# Substitutions in an antibody Fv against an Acidobacteriota carrier domain

An exposed isoleucine marks the site on the target, a carrier domain-containing protein from an Acidobacteriota bacterium. It sits in a hydrophobic helical patch bordered by acidic side chains.

Target: MSSIEMVEDIKRLIIELKPEVAGKVNDEARLQSEIGLTSVEIIDLVIAAEDEFEIEIPDDDTGELMDATVLDLALRVKSLISV

Starting Fv: VH: QVQLVQSGAEVKKPGSSVKVSCKASGGSLRKEFISWVRQAPGQGLEWMGWIVRAFKKENYAQKFQGRVIITADESSNTAYMELNSLKSEDTAVYYCAKMYKGYYVRGSPDYANFFDIWGQGTMVTVSS VL: DIVLTQTPLSLPVSLGDQASISCRSSQSLLGSNGNTLLHWYLQKPGQSPKLLIYKVSNRESGVPDRFSGSGSGTDFTLKISRVEAEDLGVYFCSQADPDVEVTFGAGTKLELK

Structure prediction before any mutation:
């Protein structure tokens, strides 16, 4: 799976969880401060990504993801997918 | 299936603190939303706050902000609620509860946010 | 903050009666994704609360068909078609917005006349 495909999957997850933010979702947008996801919505997003891609994000990384960009989250998820 | 077992009843004096434990078995609390809910004798349910240990996030009801500390220890699979500066009005049964978030299905997520598993409750009595 | 108002606060019944409990929210509970996170719990004497109905109308596993939930927006109803002795206790509605605050109605005590 390419980085481009992963970014599009993360965008889809965001829009499915919170449809009203669709116009704010782009690769460079920060999840909390720019898209406006709440902490709980970001937790839900991360858990949805873990389930979708069958991965587990380490606890040490989860705090950094709370105001990551869409691209940052996509690259982190991609890095955890098994070969 | 997850089960939640709480610590035993406590009798406390005004001005002291109490720390109630909530140990999980049958599954990890690491990514679970664990809430604390209390019930004064003959009264309704009062949500106090939650923790999600894996994300190092907590949220407290405004009424308890500054007096309640909710924590979790991943190694012992146990959540804790500490209530400080106890008053007689804090006499209640304290419950921990696990939130069922629902599931993700591509194109049709089904998030729910209900309390599916409750601890047995811990009676805390605050008296002179 | 969302306030849930339950009526009645006490509901005396005979076994076999139909019972109806109202829960009204101070603001719409319809989420942007179409979900309405309004739930019903039963607390029997001396026990922890237990989920009965989730998301307005969905029965939890093991809950008998005589329980039904309905409503939308701000007005919700729990009905019991034929009350049995095991149904006695206190019923709470709940809204589940953990970003702000999870809230409960004050409860409705279902008790024998």
């Amino acid at each position: 799976m390419s980085s481009i495909e992963m970014v599009e999957d993360i965008k889809r997850l965001i829009i499915e969880l919170k449809p009203e933010v669709a116009g704010k979702v782009n690769d460079e947008a920060r999840l909390q401060s720019e898209i406006g996801l709440t902490s709980v919505e970001i937790i839900d997003l991360v858990i949805a990504a873990e389930d979708e891609f069958e991965i587990e994000i380490p606890d040490d990384d989860t705090g950094e993801l709370m105001d990551a960009t869409v691209l940052d989250l996509a690259l982190r998820v991609k890095s955890l997918i098994s070969v | 299936q997850v089960q939640l077992v709480q610590s035993g009843a406590e009798v406390k004096k005004p001005g002291s603190s109490v720390k109630v434990s909530c140990k999980a078995s049958g599954g990890s609390l690491r990514k679970e939303f664990i809430s604390w809910v209390r019930q004064a004798p003959g009264q309704g349910l009062e949500w106090m706050g939650w923790i999600v240990r894996a994300f190092k996030k907590e949220n407290y009801a405004q009424k308890f902000q500054g007096r309640v500390i909710i924590t979790a220890d991943e190694s012992s699979n146990t959540a804790y609620m500490e209530l400080n500066s106890l008053k007689s009005e804090d006499t209640a049964v304290y419950y921990c509860a696990k939130m069922y978030k629902g599931y993700y299905v591509r194109g049709s997520p089904d998030y729910a946010n209900f309390f599916d598993i409750w601890g047995q409750g811990t009676m805390v009595t605050v008296s002179s | 903050d969302i306030v849930l108002t339950q009526t009645p606060l006490s509901l005396p019944v005979s076994l076999g009666d139909q019972a109806s409990i109202s829960c009204r929210s101070s603001q719409s509970l319809l989420g942007s994704n179409g979900n309405t996170l309004l739930h019903w719990y039963l607390q029997k004497p001396g026990q922890s609360p237990k989920l009965l109905i989730y998301k307005v109308s969905n029965r939890e596993s093991g809950v008998p068909d005589r329980f039904s939930g309905s409503g939308s927006g701000t007005d919700f109803t729990l009905k019991i078609s034929r009350v049995e002795a095991e149904d006695l206790g206190v019923y709470f509605c709940s809204q589940a917005d953990p970003d702000v605050e999870v809230t409960f109605g004050a409860g409705t005590k279902l008790e024998l006349k």

Every structure and effect on binding here comes from computation, not experiment. Binder residues are marked HC (heavy chain) or LC (light chain), and unmarked residues are the target's. Numbering is sequential along each chain.

## HC F33W/F55Y/Y104R with LC S32T

This mutant is a weaker predicted binder than the starting Fv, which remains the current lead. In CDR-H3, HC Tyr104 hydrogen-bonds to Arg12 and Glu16 and rests against Leu13, Ala48 and Glu52, whereas arginine only grazes the surface. The other positions keep most of their contacts, so the tyrosine is the likeliest loss, though it is not tested alone.

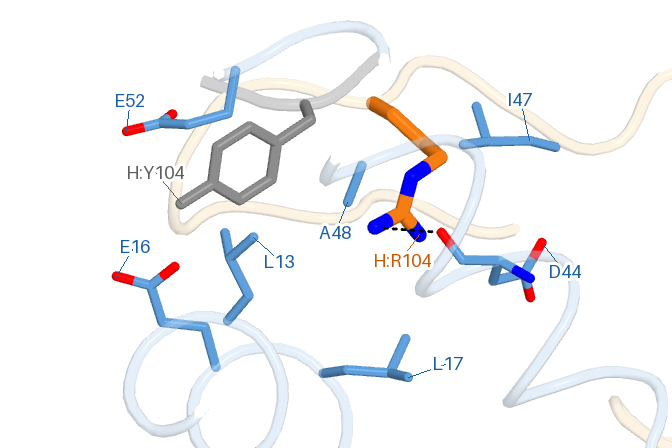
HC Y104R, with the old side chain gray, the new one orange, and target residues including Leu13, Glu16 and Ala48 blue. Only one of the repeated predictions is pictured each time, with dashes for its possible hydrogen bonds; the text goes by what most predictions agree on, which may be fewer bonds.

## HC G107S

HC G107S is predicted to lower affinity. The CDR-H3 glycine's backbone hydrogen bond to Glu16 disappears, and serine finds no lasting partner. HC Tyr104 also lets go of Leu13, Glu16 and Ala48, suggesting a disturbance that spreads along the loop.

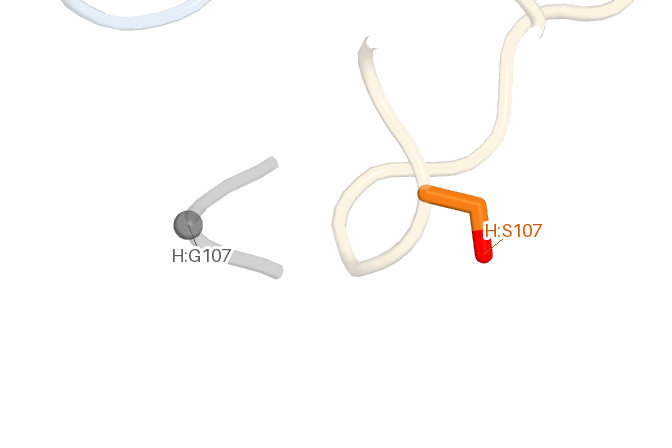
HC G107S, with the old binder overlaid on the new pose and no target residue close enough to draw.

## HC Y111R

HC Y111R leaves the modelled hold on the target looser. The CDR-H3 tyrosine lies against Leu17, while arginine merely brushes Asp44. A charge that forms no salt bridge seems a poor trade for hydrophobic packing.

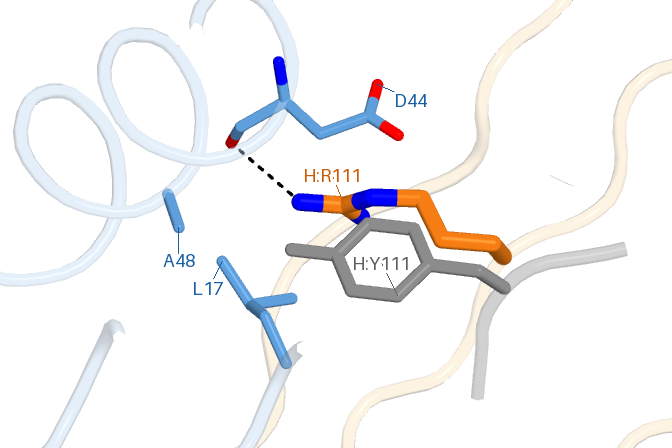
HC Y111R near Leu17, Asp44 and Ala48.

## HC K31P/G107R/Y111F with LC N33T

Set against the current lead, this mutant is a far weaker predicted binder. In CDR-H1, HC Pro31 trades a Glu50 salt bridge for contact with Ile47. HC Arg107 loses the Glu16 hydrogen bond, HC Phe111 moves from Leu17 to Asp44, and LC Thr33 leaves Pro19. The whole pose shifts, and no single substitution can be blamed.

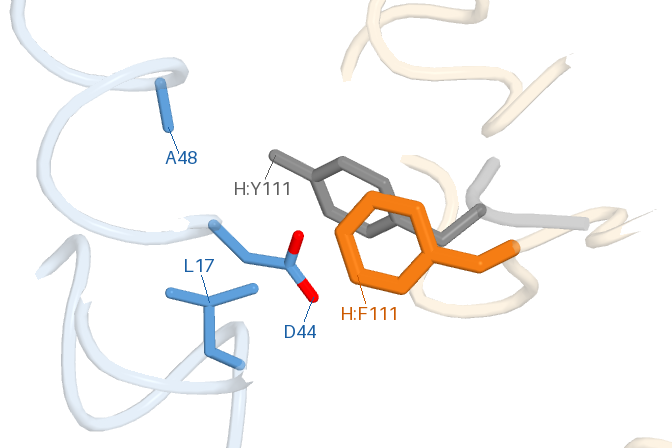
HC Y111F near Leu17, Asp44 and Ala48.

## HC K31I/F33I/F55Y/Y104D

This combination is predicted to lower affinity sharply. No reliable pose emerges, so its contacts are unknown. Removing a lysine that pairs with Glu50 and adding an aspartate plausibly suits this acidic surface poorly.

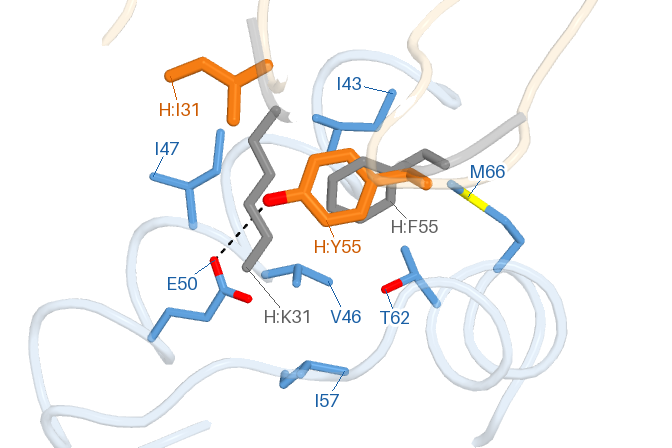
HC F55Y/K31I with Ile43, Val46, Ile47, Glu50 and Thr62.

## LC V100L

LC V100L leaves the computed hold about as it was. The longer CDR-L3 side chain reaches Val40, where valine has no stable contact. This brings no clear benefit, and the substitution is not kept.

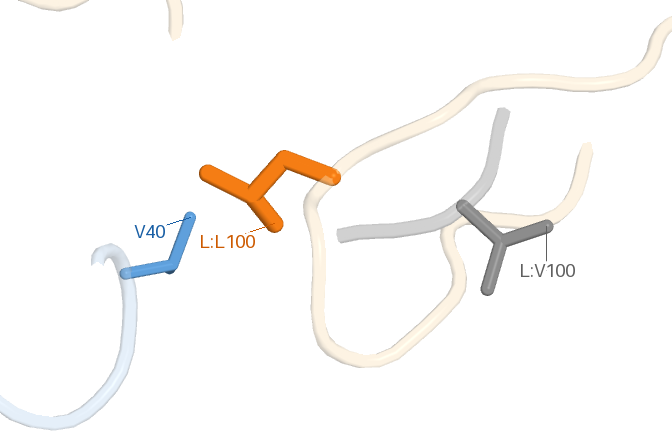
LC V100L beside Val40, with the old binder overlaid on the new pose.

## HC G107V

The HC G107V mutant is a stronger predicted binder and becomes the current lead. Valine gives up the Glu16 backbone hydrogen bond for nonpolar contact with Pro19. In CDR-H1, HC Arg30 takes over the Glu50 salt bridge from HC Lys31, which now leans on Ile47.

In this lead, HC Arg106 also faces Leu17 and Asp44, having started by Glu52 and the like-charged Arg12. The gain may therefore owe as much to rearrangement as to valine's own contact.

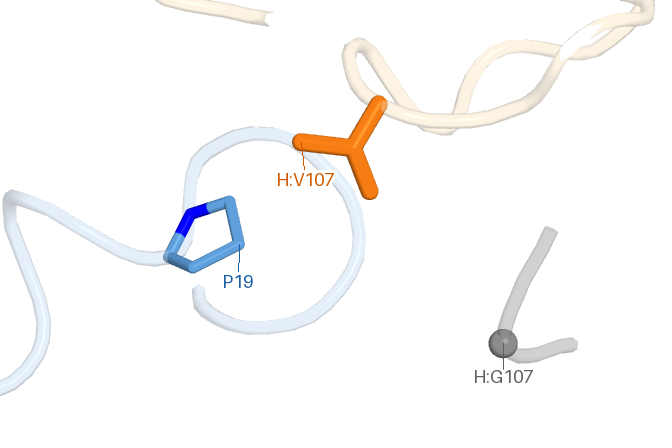
HC G107V beside Pro19, with the old binder overlaid on the new pose.

## HC K57M

HC K57M is computed to be affinity-lowering. Lysine and methionine both lie against Ile43 from this CDR-H2 position, so the contacts do not explain the result.

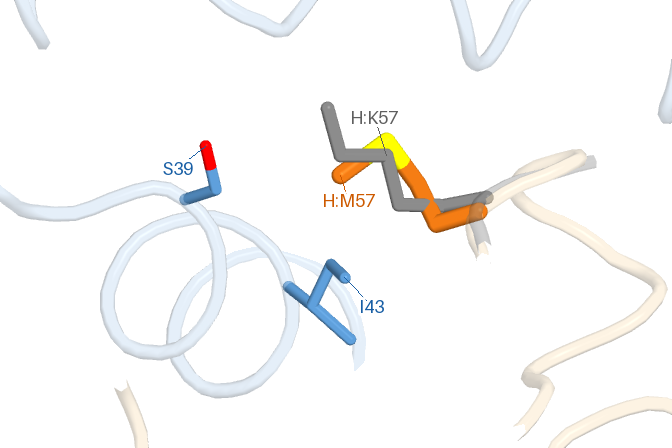
HC K57M near Ser39 and Ile43.

## HC V105I

HC V105I leaves the predicted hold far looser. The CDR-H3 valine touches Glu16, but isoleucine makes no lasting contact. The HC Arg106 backbone bond to Leu17 and the HC Lys56 salt bridge to Asp60 also go, suggesting that even a little extra bulk unseats the loop.

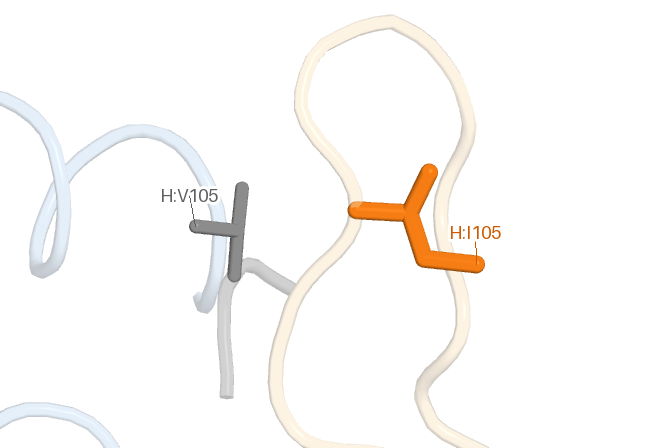
HC V105I, with the old binder overlaid on the new pose and no target residue close enough to draw.

## HC K101N/Y104K/R106F with LC D99W

This mutant is modelled as a far weaker binder than the current lead. It cannot be placed with confidence. The replaced side chains supply salt bridges to Asp44 (HC Lys101 and HC Arg106), aromatic packing (HC Tyr104) and a hydrogen bond to Thr38 (LC Asp99), probably too much to lose together.

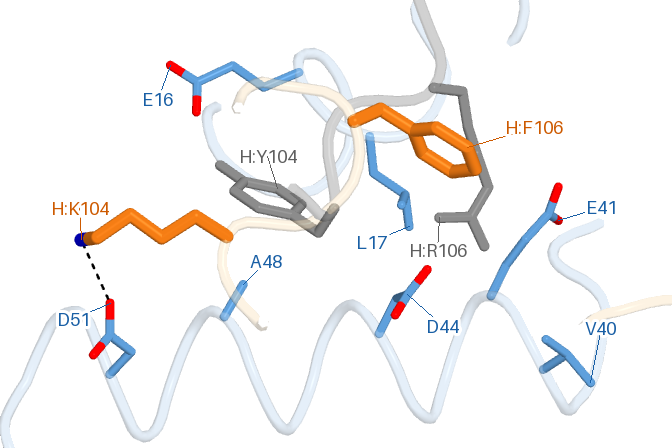
HC R106F/Y104K with Glu16, Leu17, Asp44 and Ala48.

## HC R106A

HC R106A is predicted to reduce affinity. The CDR-H3 arginine pairs with Asp44 and holds Leu17 through packing and a backbone-to-backbone hydrogen bond. Alanine only skims Glu16, and a new hydrogen bond from HC Tyr111 to Asp44 apparently fails to compensate.

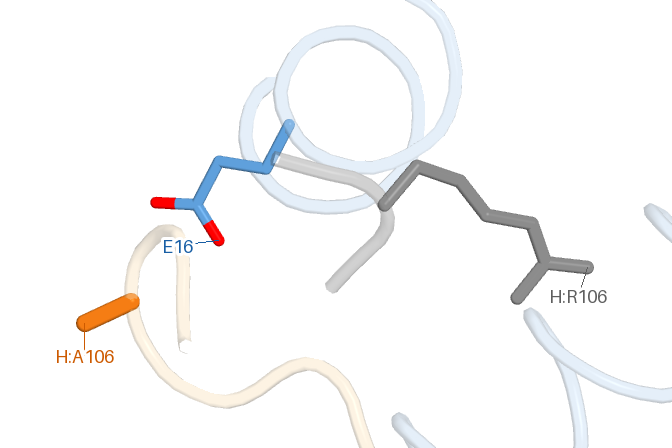
HC R106A near Glu16, with the old binder overlaid on the new pose.

## HC R106G

HC R106G leaves the modelled hold far looser. Glycine likewise loses Leu17 and Asp44, and hardly reaches Arg12. Its flexibility may further destabilize the loop, which would explain a larger penalty than alanine's.

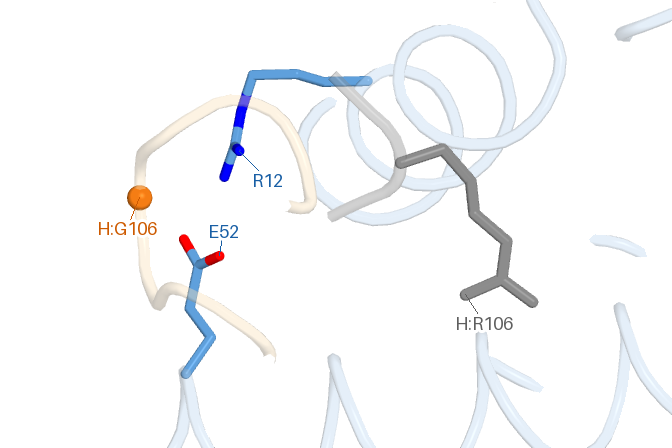
HC R106G near Arg12 and Glu52, with the old binder overlaid on the new pose.

## LC S32Y

The LC S32Y mutant is a far weaker predicted binder. In CDR-L1, serine lightly touches Glu20, while tyrosine settles against Pro19. The HC Arg106 backbone bond to Leu17 and the HC Lys56 salt bridge to Asp60 are lost, so the ring may gain its contact by displacing better ones.

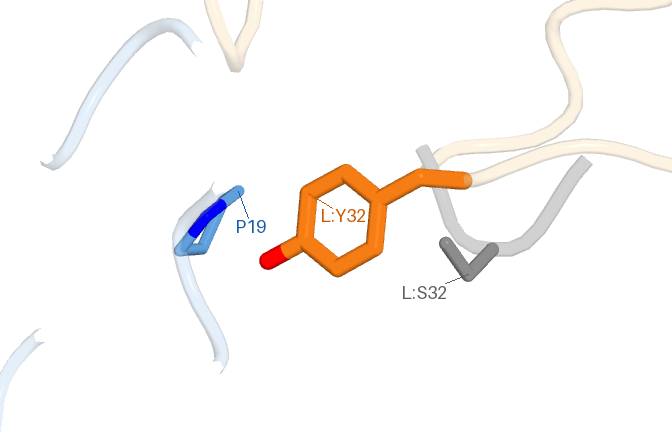
LC S32Y beside Pro19, with the old binder overlaid on the new pose.

## HC F33L/F55R/Y111N with LC S32W

This set is computed to lower affinity greatly. It yields no trustworthy pose. In the current lead, HC Phe33 and HC Phe55 together cover Val40, Ile43, Val46 and Ile47, a nonpolar patch where arginine is probably unwelcome, though the other substitutions may contribute.

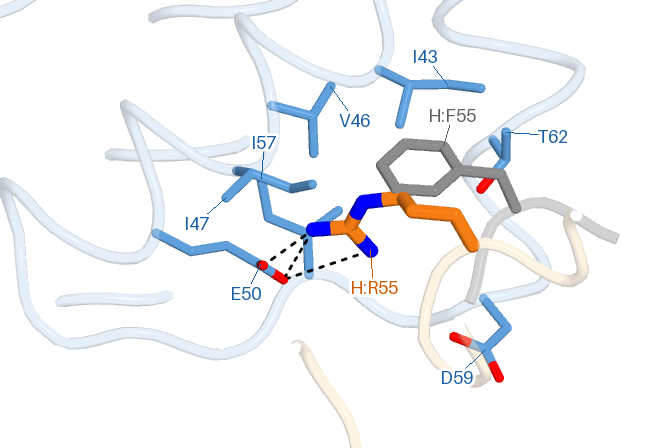
HC F55R with Ile43, Val46, Ile47 and Thr62.

## HC K101R

HC K101R leaves the predicted hold tighter and joins HC G107V in the current lead. Both side chains form a salt bridge from CDR-H3 to Asp44. Arginine's broad guanidinium group may meet the carboxylate with better geometry, but the contacts alone do not explain the gain.

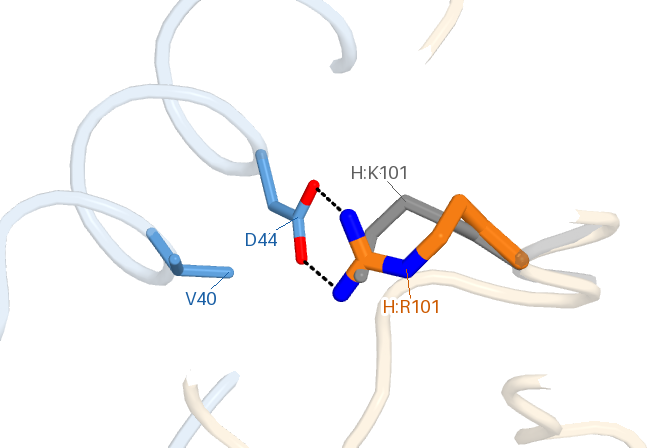
HC K101R near Val40 and Asp44.

## HC V52I/A54M/K57M with LC V100L

This mutant is a stronger predicted binder than the current lead, and all its substitutions are carried forward. In CDR-H2, HC Ile52 sits against Ile43, which valine scarcely reaches. HC Met54 keeps alanine's backbone hydrogen bond to Thr62 and adds packing across Val46, Ile47, Glu50 and Thr62. HC Met57 moves from Ile43 to Met66, and LC Leu100 stays on Val40.

Fuller coverage of the hydrophobic patch is a plausible cause. Alone in earlier leads, HC K57M is unfavorable and LC V100L neutral, so the benefit may come from the other two substitutions or from the combination.

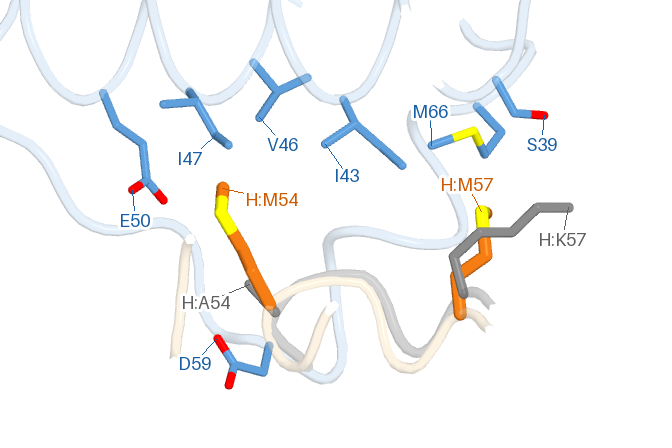
HC A54M/K57M with Ile43, Val46, Ile47, Glu50 and Met66.

## HC R30N

HC R30N is predicted to be affinity-lowering. The CDR-H1 arginine forms salt bridges with Glu50, Glu56 and Asp59 and hydrogen-bonds to the Ile57 backbone. Asparagine manages only a hydrogen bond to Asp59, suggesting that this acidic cluster calls for reach and positive charge.

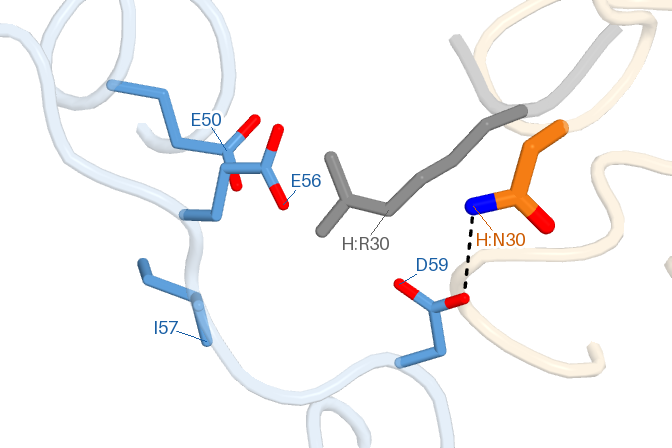
HC R30N with Glu50, Glu56, Ile57 and Asp59.

## HC R53G/K56R/R101N/Y104W

This combination leaves the computed hold looser, and the current lead stands. In CDR-H2, HC Gly53 stays marginal and HC Arg56 preserves the Asp60 salt bridge. The likelier costs lie in CDR-H3, where HC Asn101 loses Asp44 and HC Trp104 keeps Ala48 but drops Leu13, Glu16 and Leu17. Their effects cannot be separated.

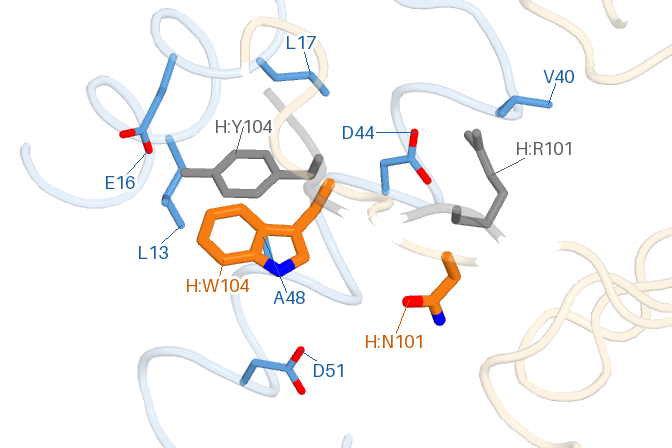
HC Y104W/R101N with Leu13, Glu16, Leu17, Asp44 and Ala48.

## HC V52I/A54M/K57M/K101R/G107V with LC V100L

The best design overall carries these substitutions. It has a confidently modelled interface and is predicted to bind far better than the starting Fv.

Final Fv: VH: QVQLVQSGAEVKKPGSSVKVSCKASGGSLRKEFISWVRQAPGQGLEWMGWIIRMFKMENYAQKFQGRVIITADESSNTAYMELNSLKSEDTAVYYCAKMYRGYYVRVSPDYANFFDIWGQGTMVTVSS VL: DIVLTQTPLSLPVSLGDQASISCRSSQSLLGSNGNTLLHWYLQKPGQSPKLLIYKVSNRESGVPDRFSGSGSGTDFTLKISRVEAEDLGVYFCSQADPDLEVTFGAGTKLELK

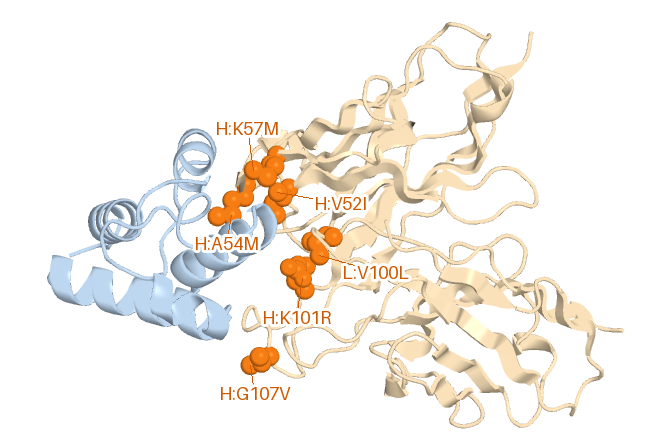
The whole final complex, with the target pale blue, the binder pale orange and the side chains that differ from the start as orange spheres.

## What this target wants from a binder

The predictions favor broad nonpolar coverage of Val40, Ile43, Val46, Ile47 and Met66. Aromatic HC Phe33, HC Trp50 and HC Phe55 provide it together with HC Ile52, HC Met54, HC Met57 and LC Leu100.

Around that patch, they favor long, basic side chains that reach an acidic partner: HC Arg30 for Glu50, Glu56 and Asp59, HC Lys31 for Glu50 and Asp51, HC Lys56 for Asp60, and HC Arg101 and HC Arg106 for Asp44. Near Leu13, Glu16 and Leu17, the preferred CDR-H3 has HC Tyr104, which both packs and hydrogen-bonds, along with HC Val105 and HC Val107.

The predictions disfavor shortening the salt-bridging arginines, trading packing for an unpaired charge as in HC Y111R, and adding bulk at HC Val105 or LC Ser32. A new contact appears worthwhile only when it does not cost better ones elsewhere in the interface.